# Fitting a nanobody to a glutaredoxin surface

A surface that mixes hydrocarbon with charge poses a chemical problem: a binder must cover the greasy parts without stripping water from polar groups and leaving them unpartnered. The site on this glutaredoxin from Thermodesulfobacteriota is such a surface, with aliphatic side chains lying among charged residues and the exposed backbone of loops.

Target sequence: MALEIRIYTLSTCSHCKAAKEFLNECGASYDCIELDLLAGEERVDRLNEVIRYNPSISFPTILVGDEVIVGFQEQRLREVLEL

Starting nanobody: QVQLVESGGGLVQAGGSLRLSCAASGNIPDLNLVGWYRQTPGSQRELVATILGYKGRFAGNTNYVDSVKGRFTISGDNAKNTVYLQMSSLKPEDTAVYYCNLRDLTRLREETIQYWGQGTQVTVSS

Predicted complex (target, then binder):
Amino acid sequence: MALEIRIYTLSTCSHCKAAKEFLNECGASYDCIELDLLAGEERVDRLNEVIRYNPSISFPTILVGDEVIVGFQEQRLREVLEL
Amino acid sequence: QVQLVESGGGLVQAGGSLRLSCAASGNIPDLNLVGWYRQTPGSQRELVATILGYKGRFAGNTNYVDSVKGRFTISGDNAKNTVYLQMSSLKPEDTAVYYCNLRDLTRLREETIQYWGQGTQVTVSS
Repeated sequence: MALEIRIYTLSTCSHCKAAKEFLNECGASYDCIELDLLAGEERVDRLNEVIRYNPSISFPTILVGDEVIVGFQEQRLREVLEL
Repeated sequence: QVQLVESGGGLVQAGGSLRLSCAASGNIPDLNLVGWYRQTPGSQRELVATILGYKGRFAGNTNYVDSVKGRFTISGDNAKNTVYLQMSSLKPEDTAVYYCNLRDLTRLREETIQYWGQGTQVTVSS
């Protein structure tokens, strides 16, 4: 079963951009949620998701299966993705 | 501009209770996160609890650090623009200056807009 990847980002965040570039170069399939582009209830719902895993609300927040990776941690991502 | 004023700190014996208040005034953002932090001398501020606020309502979206779960409760009173931290079963290690923080979540940026109160001392004697 392929690992499910979700990344929470801000459009203005350089570390978020770097994380997405890394995942793209790895050929990973991921769901990207760019919080600053959401508004109203949709933003509230997605913020609640982030708070559950990363109460500091920092970006990027990356979910890989059951693992939570706060910030762009390349080596940690390689380990979790078995690269 | 947002101003935060904490109150309710003091001296209490271990096992006792205190309720901290954080009164907010000014242009409070429609979507915000209010948090209680605590700090001992020589250490960084540590998150204790948060509550998410949306359009002047607290929706029960709360979070706690593991060390206070089951003992502390964060809540809000929309009519008073006030957030509370009810602290129960207090321990000497809970001794710290407690700070209220408000983060503006309507304008999400790498450098988050935040406001801090002046802090209130909580001292738990054994």

Numbering runs sequentially along each chain and follows no antibody scheme. All structures and binding changes here are a computational model's predictions, not experimental observations.

At the start, the nanobody's CDR1 lays L31 against target R43, V44 and L47, and L33 against target I57. In CDR2, Y54 rests on target G40 and V44. CDR3 supplies R103, L105, T106, L108 and E110, reaching from target I57 to R43 and over to L10 and C13. The framework meets target N48, I51 and P55.

Substitutions are always in the binder. Each mutant is built on the best design so far, the current lead, and compared with it.

## CDR3 and its neighbour CDR2

Relative to the starting design, R107G is predicted to bind worse. Binder R107, in CDR3, only grazes target R43, and glycine makes no lasting contact. Although binder L108 gains target L47, binder L31 loses R43, Y54 loses G40, and N63 loses its hydrogen bond to the I51 backbone. Such scattered changes suggest that glycine's flexibility unsettles the loop.

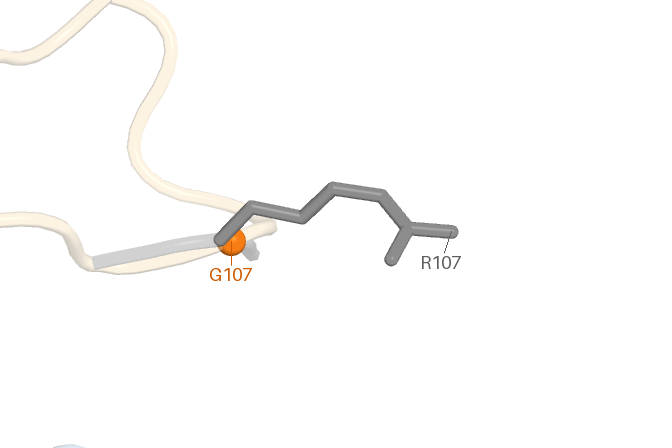
R107G, with the old side chain gray and the new residue orange; target residues, blue in these close-ups, are too distant to appear here. Throughout, dashed lines are the polar contacts of just the one model drawn; only those that persist from model to model count as bonds in the text.

In comparison to the current lead, the binder carrying L52T+R103M+E110S shows a predicted loss of affinity. T52, in CDR2, gains a hydrogen bond to target N48. M103 still lies against target I57 but cannot donate arginine's hydrogen bonds to the backbone of S56 and I57, and S110 gives up the contact with target C13. Leaving that backbone unpartnered is a plausible cost, though the substitutions cannot be judged separately.

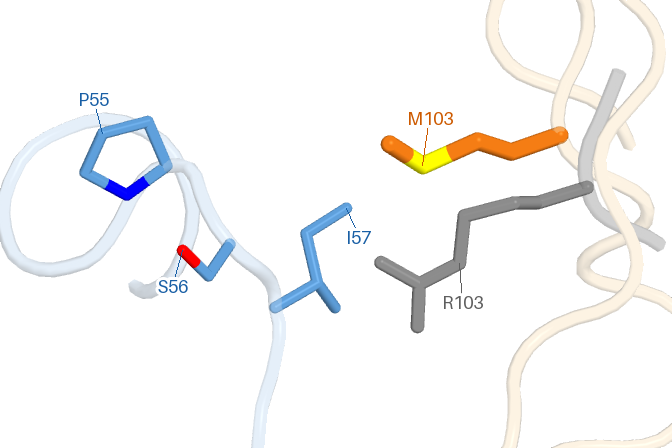
R103M beside target P55, S56 and I57.

## The helical face around target R43, V44 and L47

With L31N in place, the binder is predicted to underperform the current lead by a wide margin. The model finds no convincing way to dock it. Leucine covers target V44, L47 and part of R43, whose long stem is itself hydrocarbon. Asparagine is similar in size but polar, so this patch appears to need a nonpolar partner.

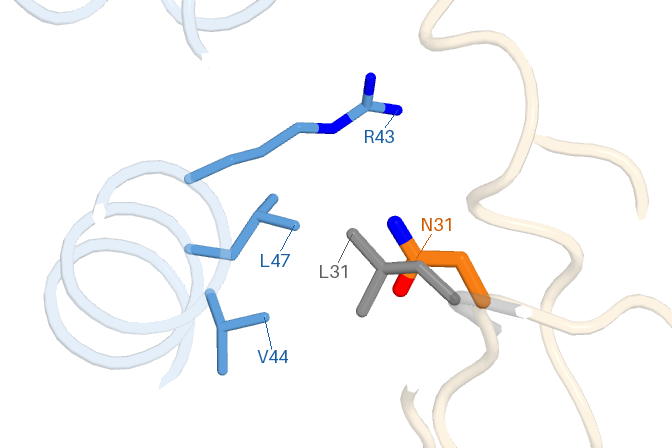
L31N facing target R43, V44 and L47.

The L31F+L52I+T106N form is expected to grip the target less tightly. F31 keeps leucine's partners and I52 settles against target V44, but N106 loses the backbone hydrogen bond to target R43. Binder L105 also slips off target I57, and L108 off D36. New hydrophobic contacts apparently fail to offset a disturbed CDR3, with no single substitution clearly responsible.

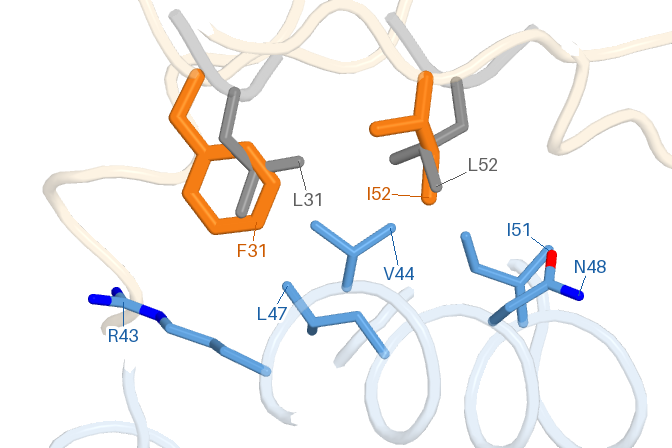
L31F+L52I near target R43, V44, L47, N48 and I51.

L108K is likely a large setback, and its complex cannot be modelled with confidence. Binder L108 nestles among target L10, L35, D36 and R43. The acidic D36 might seem to invite a lysine, but the charge would also sit beside R43 and the leucines. This spot seems to behave mainly as a hydrophobic pocket.

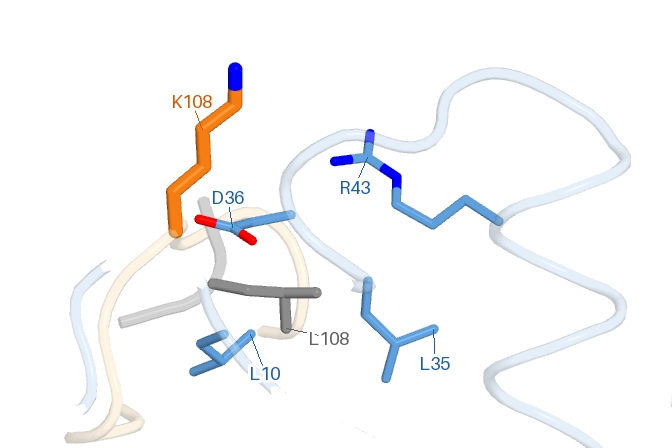
L108K among target L10, L35, D36 and R43.

Relative to the current lead, L105V+T106D+R109M is predicted to bind worse. D106 adds a salt bridge to target R43, while M109, like arginine, only brushes target L10. The shorter V105 keeps target L47 but loses I57 and the backbone hydrogen bond to R43, and binder L108 and E110 lose D36 and C13, respectively. An attractive new ion pair does not guarantee a net gain.

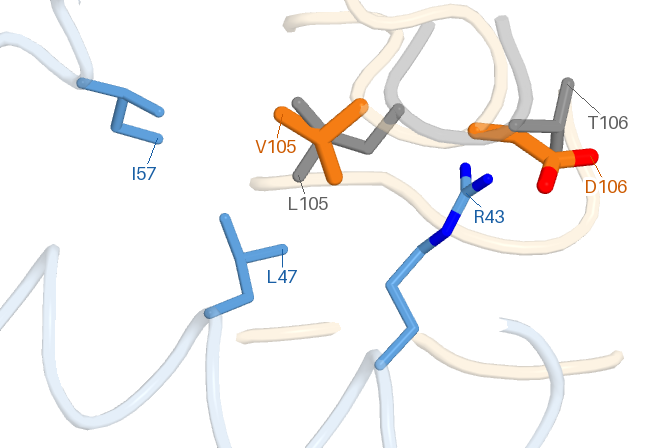
L105V+T106D with target R43, L47 and I57.

Compared with the current lead, the binder carrying L31V shows lower computed affinity. Valine only skims target L47 and no longer covers R43 or V44, and binder L105 loses its backbone hydrogen bond to R43. Being nonpolar is apparently not enough at position 31: the side chain also needs reach.

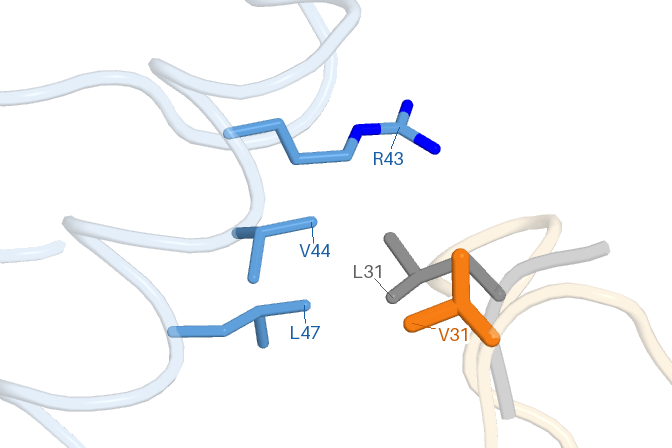
L31V opposite target R43, V44 and L47.

## The target's loops and the adjoining helices

With L52R+G53R+R103H in place, the binder is expected to fall far short of the current lead. No reliable docked structure emerges. CDR2 receives bulky positive charges where it had little contact, and the shorter histidine may not reach the backbone of target S56 and I57. Either could contribute.

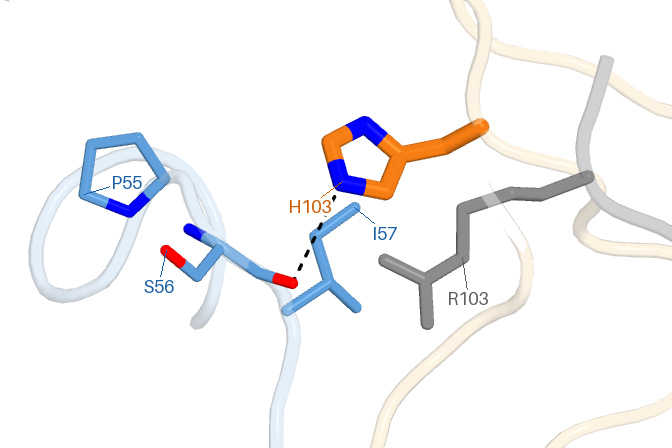
R103H next to target P55, S56 and I57.

The L108P form is predicted to grip the target far less tightly, again without a trustworthy placement. Proline is nonpolar, but its ring folds back onto the main chain. It probably both constrains CDR3 and fails to fill the space that leucine occupies between target L10, L35, D36 and R43.

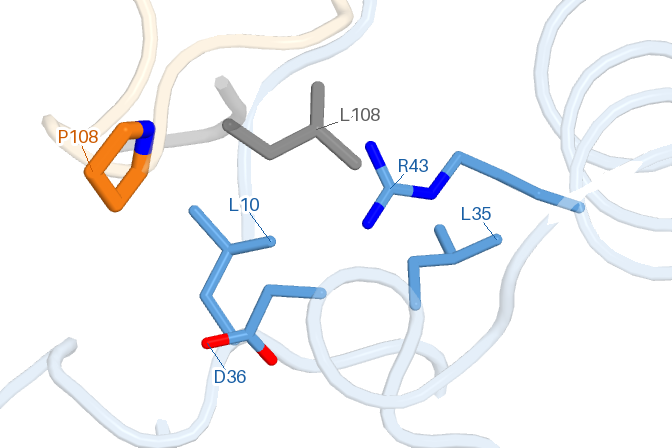
L108P, laid onto the earlier design's pose, with target L10, L35, D36 and R43.

R109K is likely an improvement, by the model's prediction, and it becomes the current lead. Arginine and lysine at this CDR3 position are both positive, and both make only glancing contact with target L10. The contacts do not explain the gain.

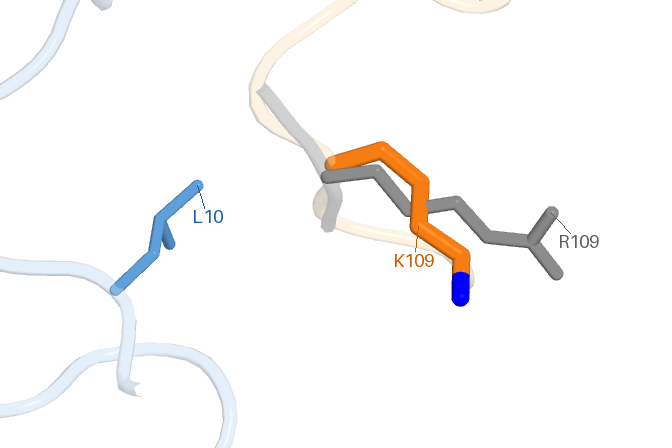
R109K near target L10.

## CDR3 across target R43, L47 and I57

Relative to the new lead, L105T is predicted to bind much worse. Threonine keeps the backbone hydrogen bond to target R43 and the contact with L47, but misses I57, as valine did. Binder L108 also comes away from target D36 and R43. Leucine's longer nonpolar side chain seems to span L47 and I57 and help seat the rest of the loop.

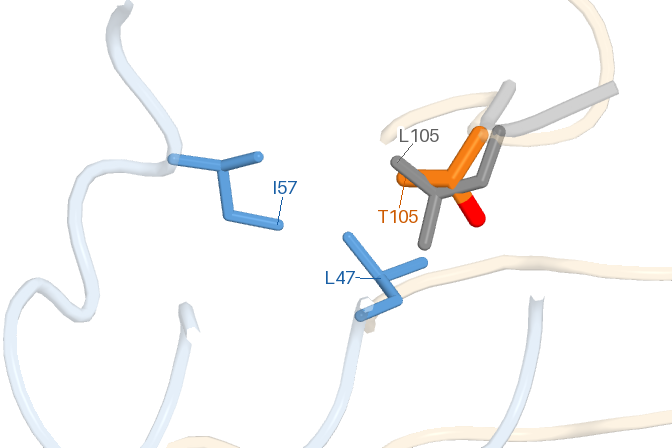
L105T by target L47 and I57.

Against the current lead, the binder carrying L105Q shows a large predicted loss of affinity. Its position on the target is too uncertain to assign contacts. Glutamine has the length that threonine lacks, but would bring an amide between target L47 and I57, which suggests that hydrophobic character matters here along with reach.

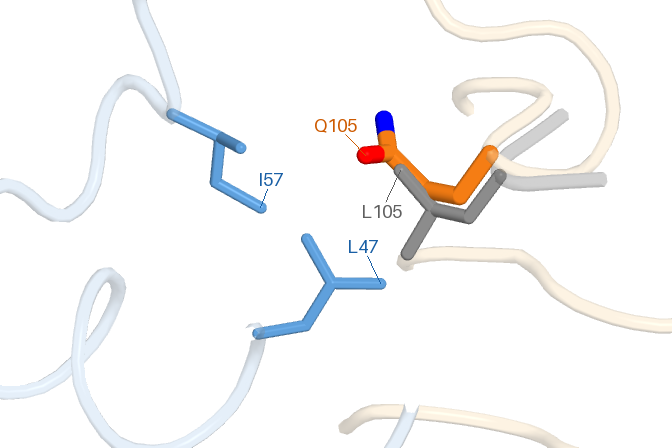
L105Q by target L47 and I57.

With L31W+R103V+L108W in place, the binder is predicted to underperform the current lead badly, and no credible complex forms in the model. The tryptophans may crowd spaces that leucine fits, while valine cannot hydrogen-bond through its side chain to target S56 or I57. The blame cannot be divided among them.

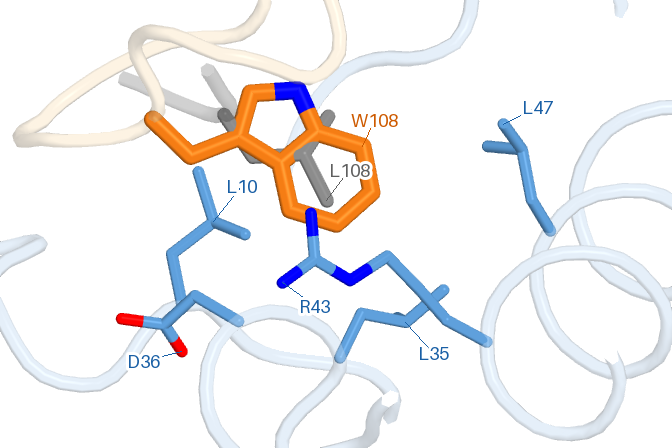
L108W amid target L10, L35, D36, R43 and L47.

The T106E form is expected to grip the target more tightly, and it takes over as the current lead, with K109 retained. Glutamate keeps threonine's backbone hydrogen bond to target R43. A negative charge near that arginine may help, but no salt bridge appears, so this remains an inference. The earlier aspartate did form one, although its companion substitutions obscure its own effect.

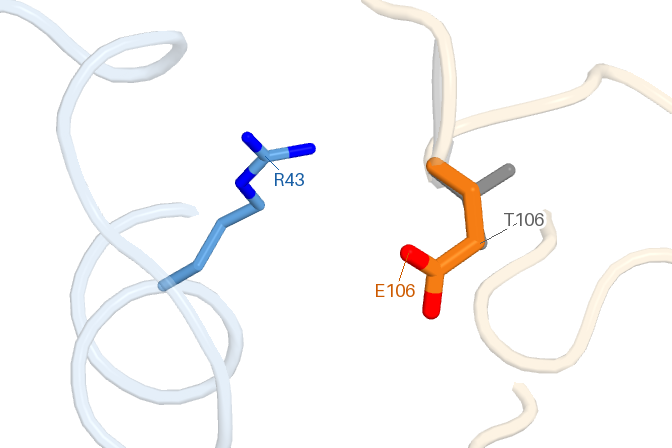
T106E alongside target R43.

A59N+L105Y+L108V is likely a major setback, with no dependable binding geometry in the model. Binder A59, in CDR2, has no lasting target contact, so suspicion falls on CDR3. Tyrosine may be too bulky against target L47, and valine too short for the pocket by L10 and L35, though neither is tested alone.

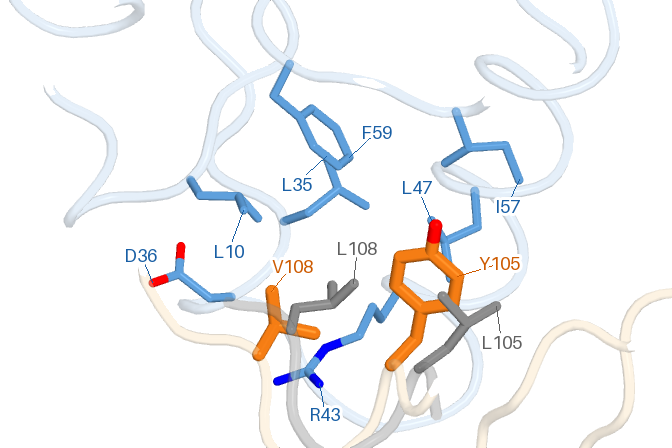
L105Y+L108V with target L10, L35, D36, R43, L47, I57 and F59.

## CDR1, CDR3 and the edges of the site

Relative to the current lead, L31Y+L33Q+R103Y is expected to bind much worse. Y31 keeps leucine's partners and adds a hydrogen bond to the target G40 backbone, and binder E110 gains one to target H15. Q33 and Y103 both still touch target I57, but the bonds from position 103 to the S56 and I57 backbone vanish, and binder L108 loses R43. Those losses, and a polar amide against I57, may outweigh the additions.

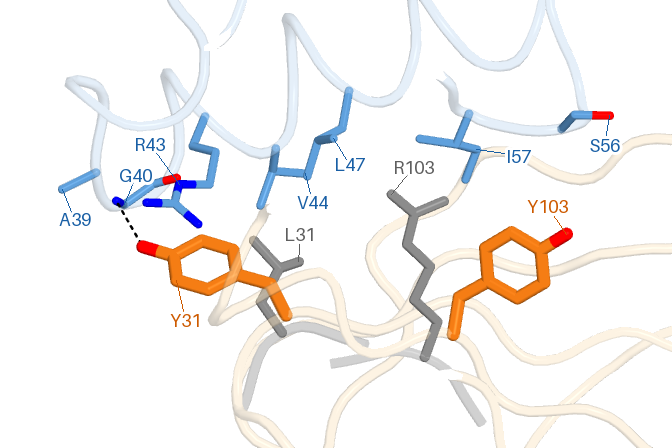
L31Y+R103Y with target G40, R43, V44, L47, S56 and I57 among the residues drawn.

In comparison to the current lead, the binder carrying P29A shows essentially no change in predicted affinity. Neither residue at this CDR1 position holds a steady contact with the target. Binder N61 loses a hydrogen bond to target N48, at little apparent cost. The lead keeps its proline.

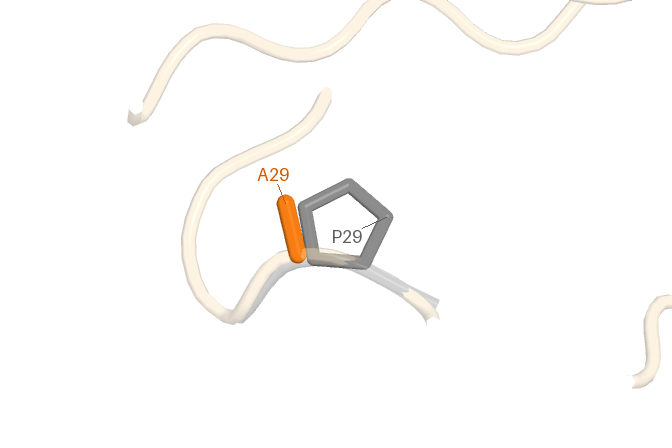
P29A, with no target residue close enough to draw.

With R107T in place, the binder is expected to roughly match the current lead, and R107 stays. Neither side chain engages the target here. Read together with R107G, this suggests that the position can do without arginine's charge, and that glycine's cost arises in the backbone.

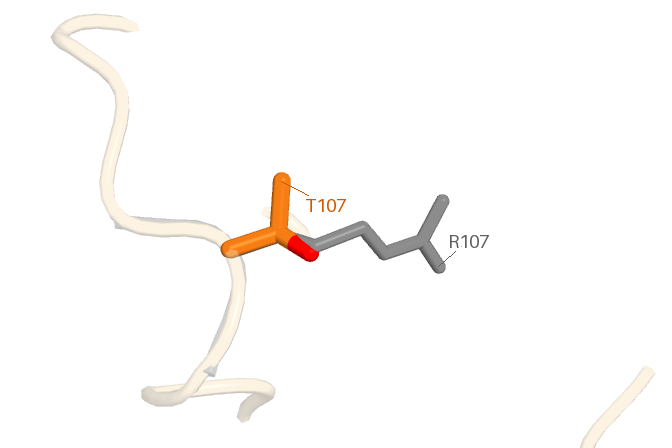
R107T, with no target residue close enough to draw.

The R103K+E110S+T112L form is predicted to grip the target more tightly, and it becomes the current lead. K103 keeps a hydrogen bond to the target S56 backbone and lies against that residue, but lets go of I57. L112 now covers I57, where threonine had no steady contact. S110 trades target C13 for T12, touching it and bonding to it through the binder's backbone, while binder N61 loses its packing against target N48. The substitutions may complement each other, but none can be credited alone; E110S also appears in an earlier mutant that ranks lower.

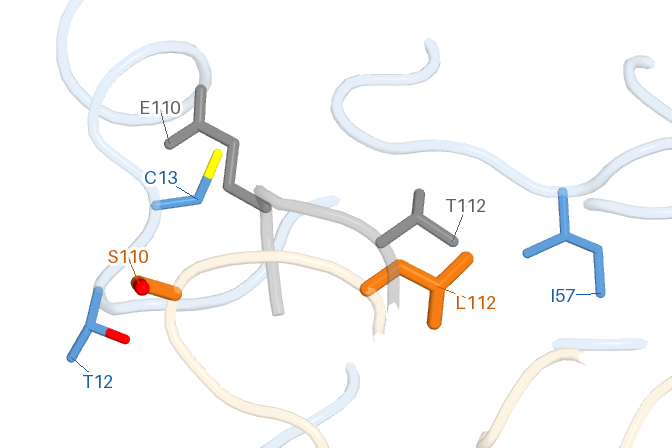
E110S+T112L with target T12, C13 and I57, the old binder laid onto the new pose.

## The complex as a whole

The best design overall carries R103K+T106E+R109K+E110S+T112L, all in CDR3. It is predicted to bind far better than the starting nanobody, and its interface is modelled with confidence.

Final nanobody: QVQLVESGGGLVQAGGSLRLSCAASGNIPDLNLVGWYRQTPGSQRELVATILGYKGRFAGNTNYVDSVKGRFTISGDNAKNTVYLQMSSLKPEDTAVYYCNLKDLERLKSELIQYWGQGTQVTVSS

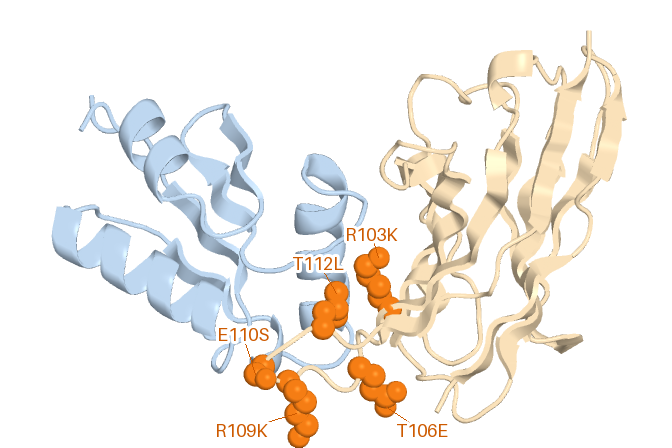
The whole final complex, with the target pale blue, the binder pale orange and the side chains that differ from the start as orange spheres.

## What this target wants from a binder

The predictions favor a core of leucines: binder L31 on target R43, V44 and L47, binder L105 across target L47 and I57, and binder L108 in the pocket of target L10, L35, D36 and R43. Single substitutions that make these positions polar, charged or shorter all lower the predicted affinity. Aromatic replacements appear only in combinations, all of which fare worse.

Around that core, the predictions favor keeping the backbone hydrogen bonds from binder 105 and 106 to target R43, with glutamate at 106. Position 103 seems to want a long, positive donor for the target S56 backbone. The best combination pairs lysine there with serine at 110 against target T12 and leucine at 112, which joins binder L33 on target I57. Lysine is preferred to arginine at 109, for reasons the contacts leave open.

Binder positions 29 and 107 tolerate alanine and threonine, respectively, but the predictions argue against glycine at 107 and proline at 108. They also argue against accepting a new hydrogen bond or salt bridge when it comes with lost packing in the leucine core.